Side-chain choices in a minibinder against a D-alanyl carrier protein

The target is a D-alanyl carrier protein from Clostridiaceae. The site considered here is a mostly helical surface on which hydrophobic side chains lie among acidic ones.

Target sequence: MEEKVLSILEDICGTDEIKNDMDIDLFENGLLDSLGVIELIVDIEDNFNIKLEPTEVKREDISTPRKVIEYLSKRT

Starting binder, 94 residues: SLRRFMAVVAELIRVLEAAKTQRDLIKGLAKIIADPVKRDTLLGQTLEKFSVPVKKDLVKFLKAAEKGNLGFKIAEKEWKKFKSDAIRQAKALQ

Computed backbone of the complex, before any changes:
């Protein structure tokens, strides 16, 4: 799960540095925006069969790679 | 609202049916998302009604539309399947 989630984030964010900084704020650094969040939700459903509701996903819960992984682990 | 949802679905169908090329679709989507209310309705309510394969391609075209990337394209075989599936699924929402 972890390595795949990081790979998804690297693809969406257009950087290969996500694995080197698990606590980088994705929104403050311009790496993720609202459309990027939708793309993340779609890719998560495709890869893990976990359906996330866009209206229930809080920005603060997915603002770093570590938080994304933690968020998903609670929904397994 | 239901009226807003149905209006966005109808506009999406018109854009999809009118698009002879992938560039046409990008331009049509750009017009939809230029309206913040339509954009929020499309991303928040409408998009999730589609199958995963259609959602993935639609998001790619929406990214291209938002960035003004008129040169973006997917493989022609994938484009034809996406367009056919997207129209069918959107009409089923009506």
């Amino acid at each position: 799960m972890e390595e795949k989630v990081l790979s998804i984030l690297e693809d969406i964010c257009g950087t290969d540095e996500i694995k080197n900084d698990m606590d980088i704020d994705l929104f403050e650094n311009g790496l993720l925006d609202s459309l990027g969040v939708i793309e993340l939700i779609v890719d998560i459903e495709d890869n893990f069969n976990i359906k996330l509701e866009p209206t229930e996903v809080k920005r603060e819960d997915i603002s770093t790679p570590r938080k994304v992984i933690e968020y998903l682990s609670k929904r397994t | 609202s239901l009226r807003r949802f149905m209006a966005v679905v109808a506009e999406l169908i018109r854009v999809l049916e009118a698009a002879k090329t992938q560039r046409d679709l990008i331009k049509g989507l750009a017009k939809i998302i230029a309206d913040p209310v339509k954009r929020d309705t499309l991303l928040g309510q409408t998009l999730e009604k589609f199958s995963v394969p259609v959602k993935k391609d639609l998001v790619k075209f929406l990214k291209a539309a938002e960035k003004g990337n008129l040169g973006f394209k997917i493989a022609e075989k994938e484009w034809k399947k996406f367009k056919s599936d997207a129209i069918r699924q959107a009409k089923a929402l009506q």

On the target, L35, I38 and V42 form a hydrophobic strip, accompanied by S34 and the acids E39, E45 and D46, with D33 and K51 in nearby loops. The binder faces this surface with its helices 3 and 4. Nothing here has been measured: every structure and outcome is a computed prediction. Each step mutates the baseline, meaning the best design up to that point.

1. The first mutation is V52L, in binder helix 4, where valine rests against target E45 and D46. The variant ranks far better and becomes the baseline. Leucine has the same partners, so the gain does not come from meeting a new residue. With its extra carbon, it probably reaches farther and fits more closely against the nonpolar portions of these acidic side chains.

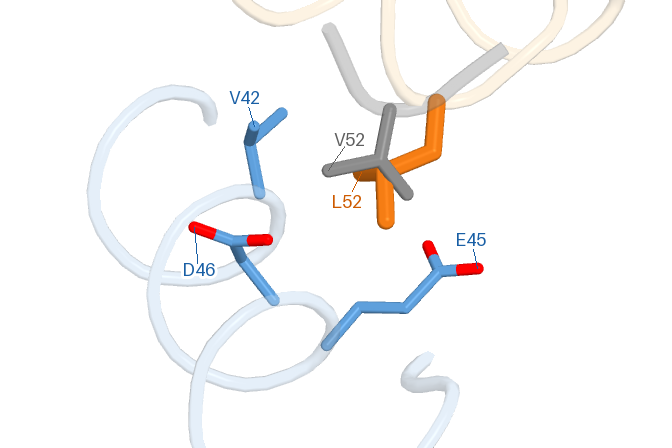
V52L beside target V42, E45 and D46, with the old side chain in gray, the new one in orange and target residues in blue. These views use one predicted model apiece and draw its polar contacts as dashes; a bond that most other predictions lack is treated as absent in the text.

2. K56L+V59Y alters two positions in helix 4. Binder K56 lies against target V42 and D46, forming a salt bridge with the latter, while binder V59 touches target E39. Predicted binding is much weaker, and the baseline stays. The variant cannot be placed reliably on the target. Loss of the charge pair or crowding by tyrosine could be responsible, but this step cannot separate them.

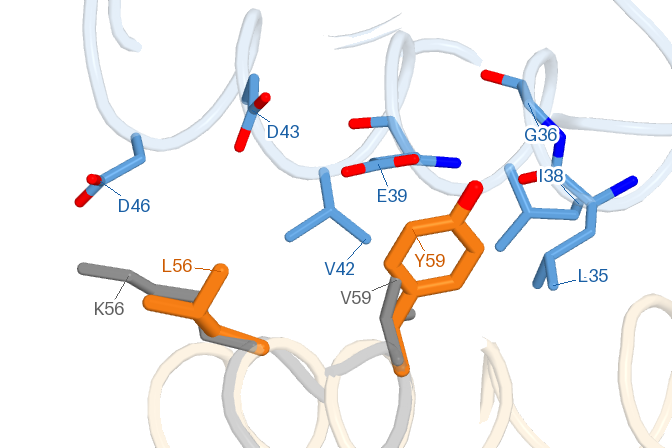
K56L+V59Y laid onto the baseline pose, with target residues including E39, V42 and D46.

3. E66Q replaces a helix 4 glutamate that contacts target L35 and sits near the negative charge of target D33. This mutation is expected to help greatly and is carried forward. Glutamine keeps the L35 contact and forms a hydrogen bond to D33, so an amide of similar size probably turns a repulsion into an attraction. In helix 3, binder L43 gains contact with target S34 and binder L47 with target I38, while binder R39 loses its hydrogen bond to S34.

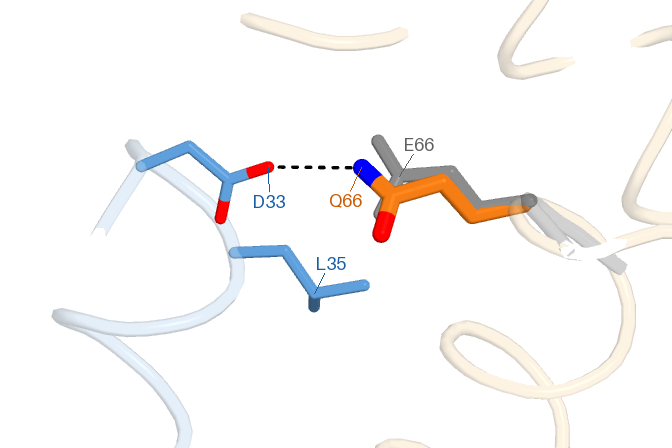
E66Q with target D33 and L35.

4. In helix 3, L43D changes a leucine nestled against target S34, L35 and I38. The result ranks far worse and is set aside. Of these partners, aspartate retains only I38. Binder K55 also loses its salt bridge to target E45, among other shifts along helix 4. A short, charged side chain is probably a poor cover for the hydrophobic strip, since it must shed water to sit there.

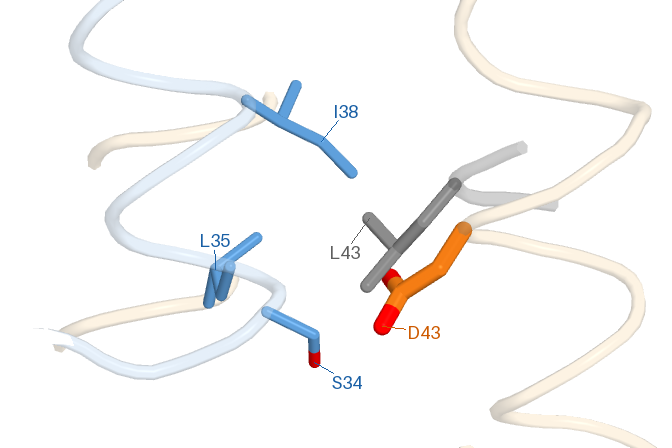
L43D with target S34, L35 and I38.

5. L52K+K56Q changes both the binder leucine lying on target E45 and D46 and the lysine that contacts target V42 and pairs with D46. Together they are expected to hurt badly, and neither is kept. No dependable binding arrangement emerges. A positive charge at binder position 52 apparently cannot make up for what is removed, even with acids nearby.

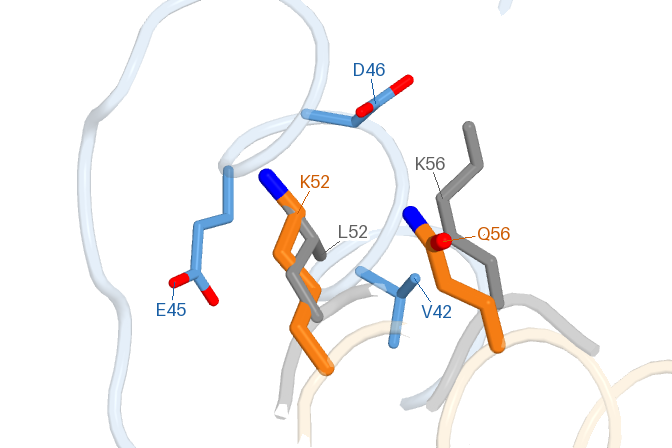
L52K+K56Q near target V42, E45 and D46.

6. L47I+E48G acts on neighbors in helix 3. Binder L47 touches target I38, and binder E48 rests on target P54, close to the similarly charged target E53. Predicted binding is stronger, and both mutations join the baseline. Isoleucine still meets I38, whereas glycine only grazes target K51. Relief of charge repulsion is a plausible cause, as is a better fit by isoleucine, and neither mutation can be credited alone.

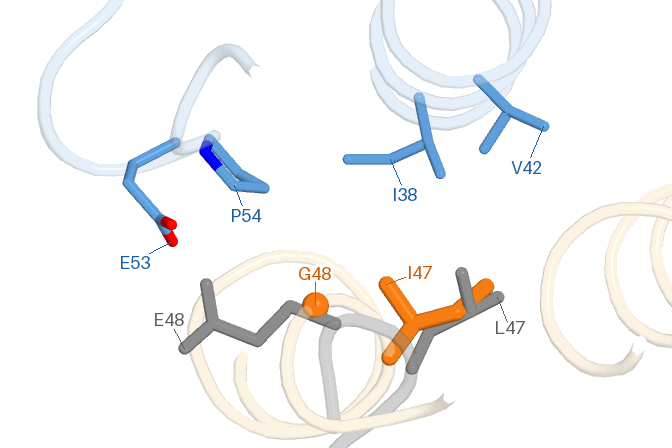
L47I+E48G with target I38, V42, E53 and P54.

7. L43I substitutes an isomer for the binder leucine covering target S34, L35 and I38. It ranks far worse, so leucine stays. Isoleucine touches the same residues, and the contacts do not explain the drop. Moving the branch closer to the backbone may spoil the detailed fit or make the helix less favorable.

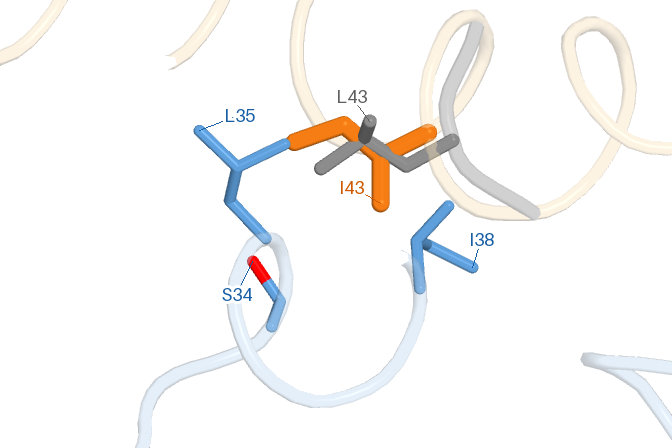
L43I beside target S34, L35 and I38.

8. L52Y+K56H puts rings in place of the binder leucine on target E45 and D46 and the lysine on target V42 and D46. Predicted binding becomes far weaker, and the pair is dropped. The binder's placement is too uncertain for new contacts to be assigned. The rings may fit poorly, and histidine, mostly uncharged at neutral pH, is unlikely to replace lysine's salt bridge.

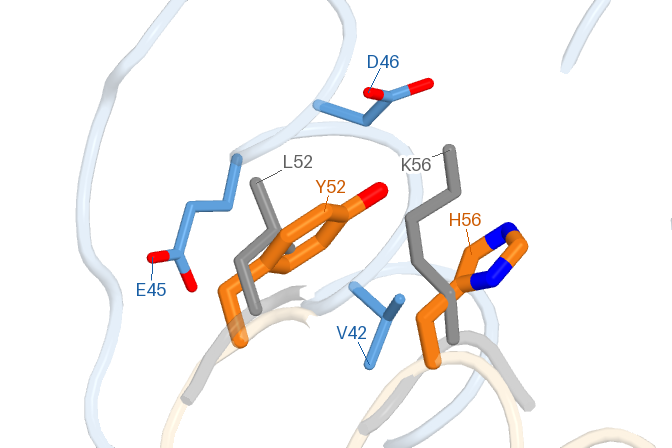
L52Y+K56H with target V42, E45 and D46.

9. K55M removes the charge from a helix 4 residue with mixed surroundings: the lysine touches target V42 and forms a salt bridge with target E45, but also lies near the positive target K51. The mutation is expected to hurt and is not retained. Methionine preserves the V42 contact, and binder L52 now reaches V42 too. The lost attraction to E45 seems to outweigh any relief from K51.

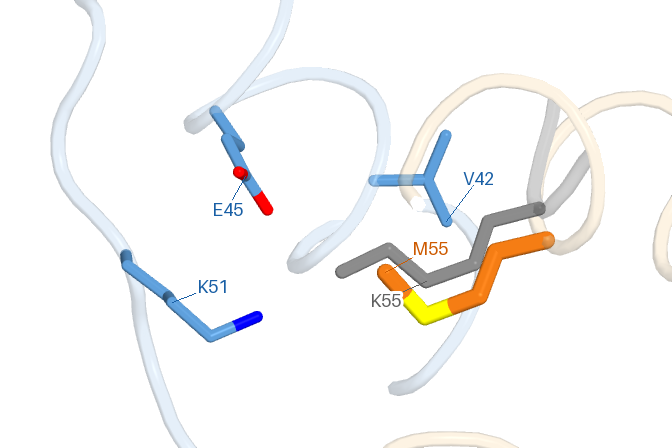
K55M among target V42, E45 and K51.

10. L43V+L62F shrinks the helix 3 leucine on target S34, L35 and I38 and enlarges a helix 4 leucine that also touches L35. This combination ranks much worse, leaving the baseline unchanged. Both new residues keep their predecessors' partners, so the contacts offer no explanation. Shape around target L35 may matter, although the share due to each mutation is unknown.

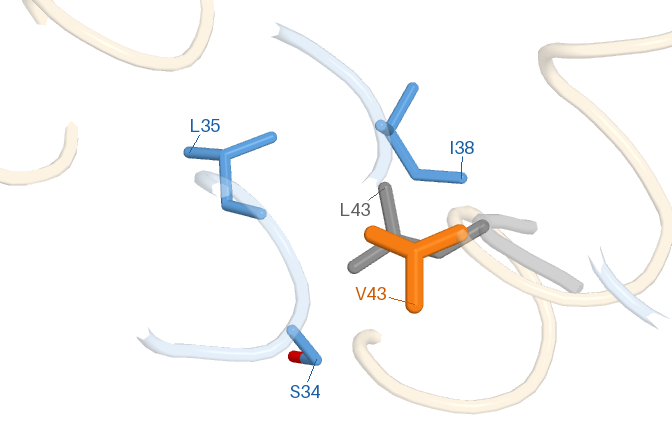
L43V with target S34, L35 and I38.

11. I47D puts an acid where the binder's isoleucine meets target I38. Predicted binding is far weaker, and isoleucine is kept. The modelled complex has no well-defined arrangement. Aspartate probably gives up hydrophobic contact while bringing negative charge toward an already acidic surface.

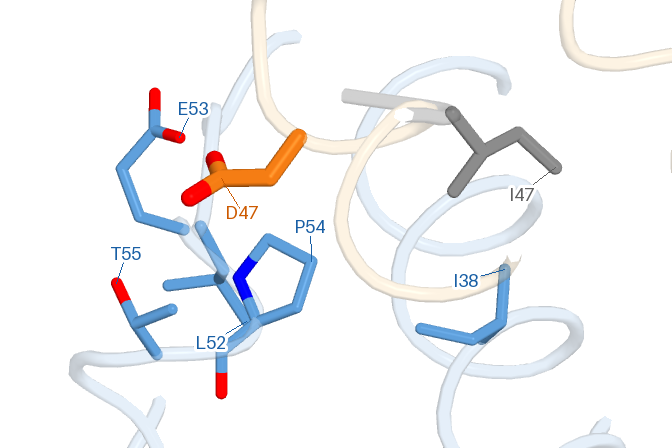
I47D laid onto the baseline pose, near target I38, E53 and P54.

12. K77D reverses a charge in binder helix 5, at a position with no consistent target contact. The variant ranks about the same, and the baseline is retained. Aspartate likewise makes no lasting contact, which probably explains why so large a chemical change has so little effect.

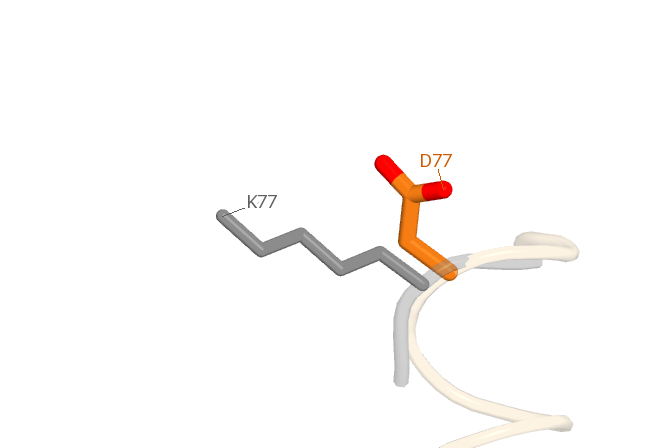
K77D, with no target residue near enough to be drawn.

13. With L52H, histidine replaces the binder leucine lying against target E45 and D46. The change is expected to hurt severely and is discarded. Histidine keeps those partners and adds target V42, while binder K55 loses its own contact with V42. The rigid, polar ring may fit less well and disturb its neighbor. Touching more residues need not mean a better interface.

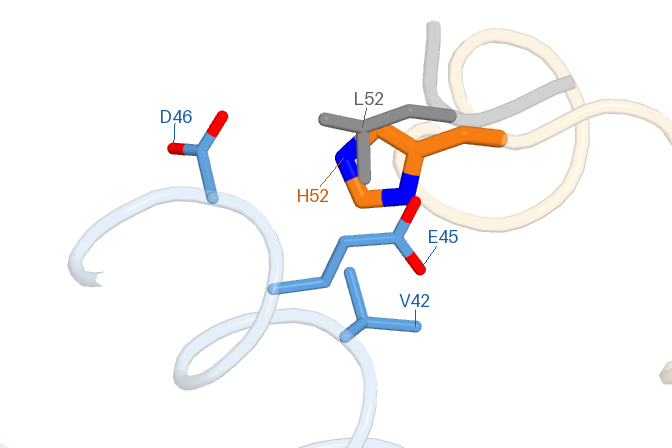
L52H with target V42, E45 and D46.

14. V59Y is now made alone, at the binder valine that touches target E39. It ranks far worse, and valine remains. Tyrosine still meets E39, but binder K63 no longer packs against that residue, and binder K55 loses contact with target V42. The large ring probably pushes nearby side chains off the target. This mutation could account for the drop in step 2, though that does not show K56L to be harmless.

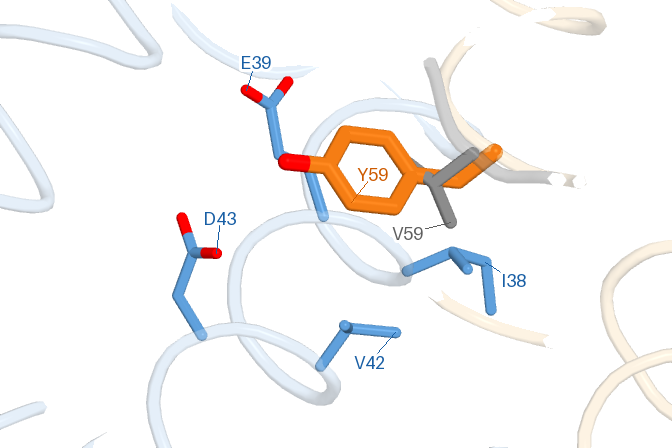
V59Y with target I38, E39, V42 and D43.

15. L62V shortens the helix 4 leucine that rests on target L35. Predicted binding is weaker, so the mutation is left out. Valine still reaches L35, and no lost partner explains the result. It may cover that side chain less fully, and it is generally less favorable in a helix.

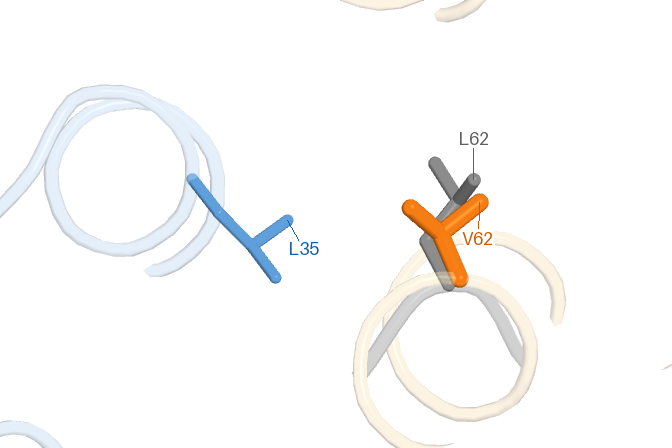
L62V beside target L35.

16. K55N places a short amide at the binder lysine that touches target V42, pairs with E45 and lies near K51. The variant ranks worse and is not adopted. Asparagine keeps the V42 contact without the salt bridge, as methionine does in step 9. Similar results from such different neutral residues suggest that the positive charge is useful.

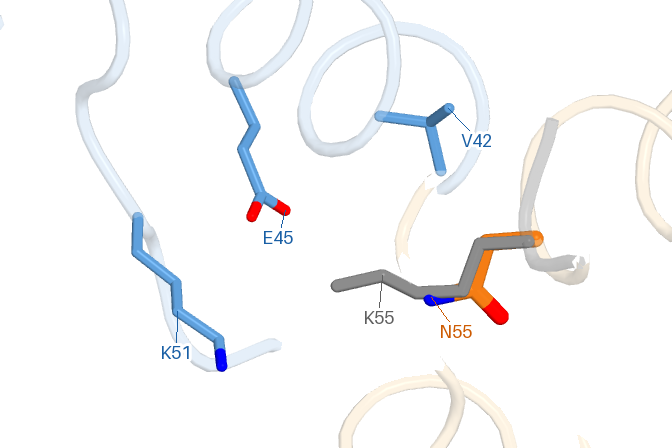
K55N with target V42, E45 and K51.

17. K56F exchanges the binder lysine that lies on target V42 and pairs with target D46 for an aromatic residue. This is expected to hurt greatly, and lysine stays. No trustworthy placement of the binder results. As a single mutation, it shows that position 56 matters in its own right, probably through the salt bridge, although the ring's bulk may also contribute.

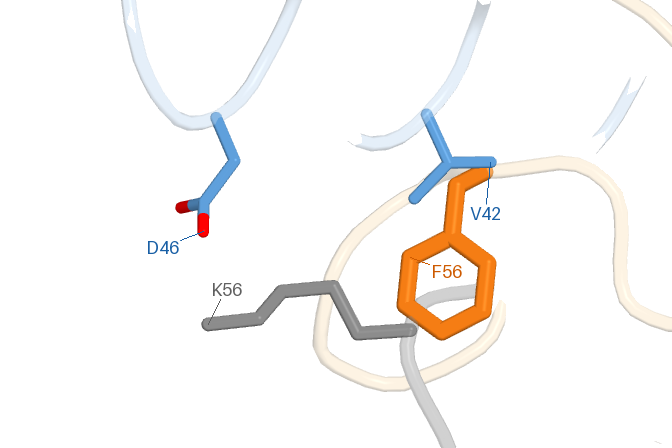
K56F laid onto the baseline pose, beside target V42 and D46.

18. L43N brings a neutral polar group to the binder position covering target S34, L35 and I38. Predicted binding is much weaker, and the baseline holds. Asparagine forms a hydrogen bond to S34 and touches I38, but loses L35. The new bond apparently cannot replace leucine's fit, which aspartate and isoleucine also seem unable to match.

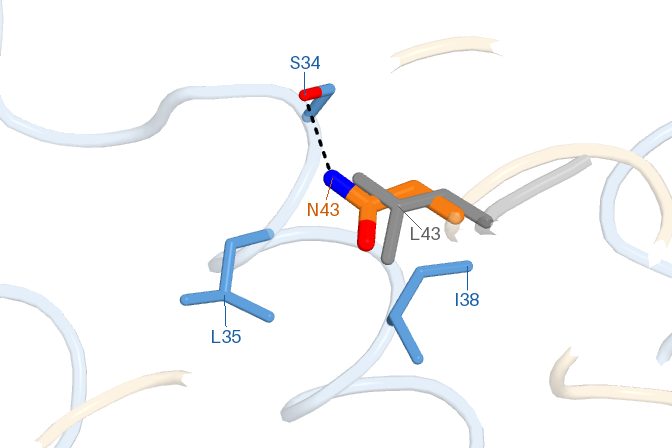
L43N with target S34, L35 and I38.

19. L52N+Q66R changes widely separated positions in helix 4. Binder L52 rests on target E45 and D46, while binder Q66 touches target L35 and forms a hydrogen bond to target D33. The pair ranks far worse and is not kept. Its position on the target is uncertain, so new contacts cannot be read. Asparagine may lose leucine's packing, or arginine may be too long despite its complementary charge.

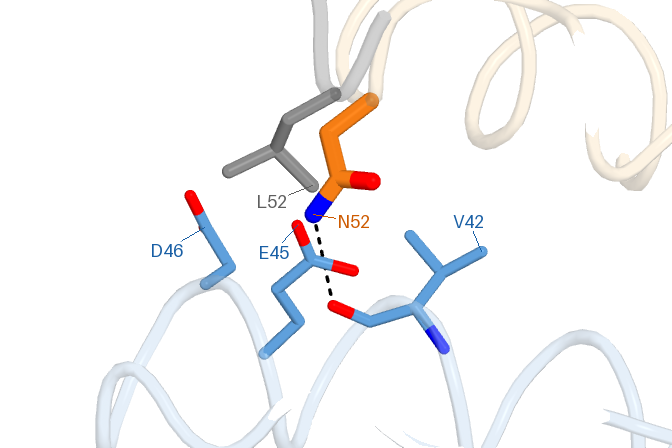
L52N with target V42, E45 and D46.

The best design overall is the baseline established in step 6. It carries L47I+E48G+V52L+E66Q, ranks far better than the start and has a confidently predicted interface.

Final sequence: SLRRFMAVVAELIRVLEAAKTQRDLIKGLAKIIADPVKRDTLLGQTIGKFSLPVKKDLVKFLKAAQKGNLGFKIAEKEWKKFKSDAIRQAKALQ

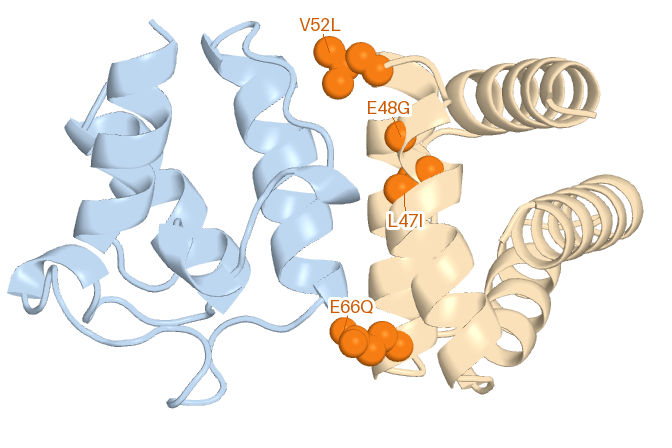
The whole final complex, with the target in pale blue, the binder in pale orange and side chains that differ from the start as orange spheres.

The predictions favor a binder that covers target L35 and I38 with aliphatic side chains of the right shape. Binder position 43 is especially demanding, preferring leucine even to isoleucine. Leucine also suits binder position 62, and isoleucine serves at 47, alongside glycine at 48. Against the target's acids, the favored packing residues are binder L52, on target E45 and D46, and the compact binder V59, on target E39.

Around this packing, the predictions favor polar groups matched to the target's negative charges: binder K55, K56 and K63 pair with target E45, D46 and E39, respectively, and binder Q66 forms a hydrogen bond to target D33. On the binder, they argue against acids at 43, 47 or 66, a polar amide at 43, shortening leucine to valine at 52 or 62, removing the charge at 55, and placing rings at 52, 56 or 59.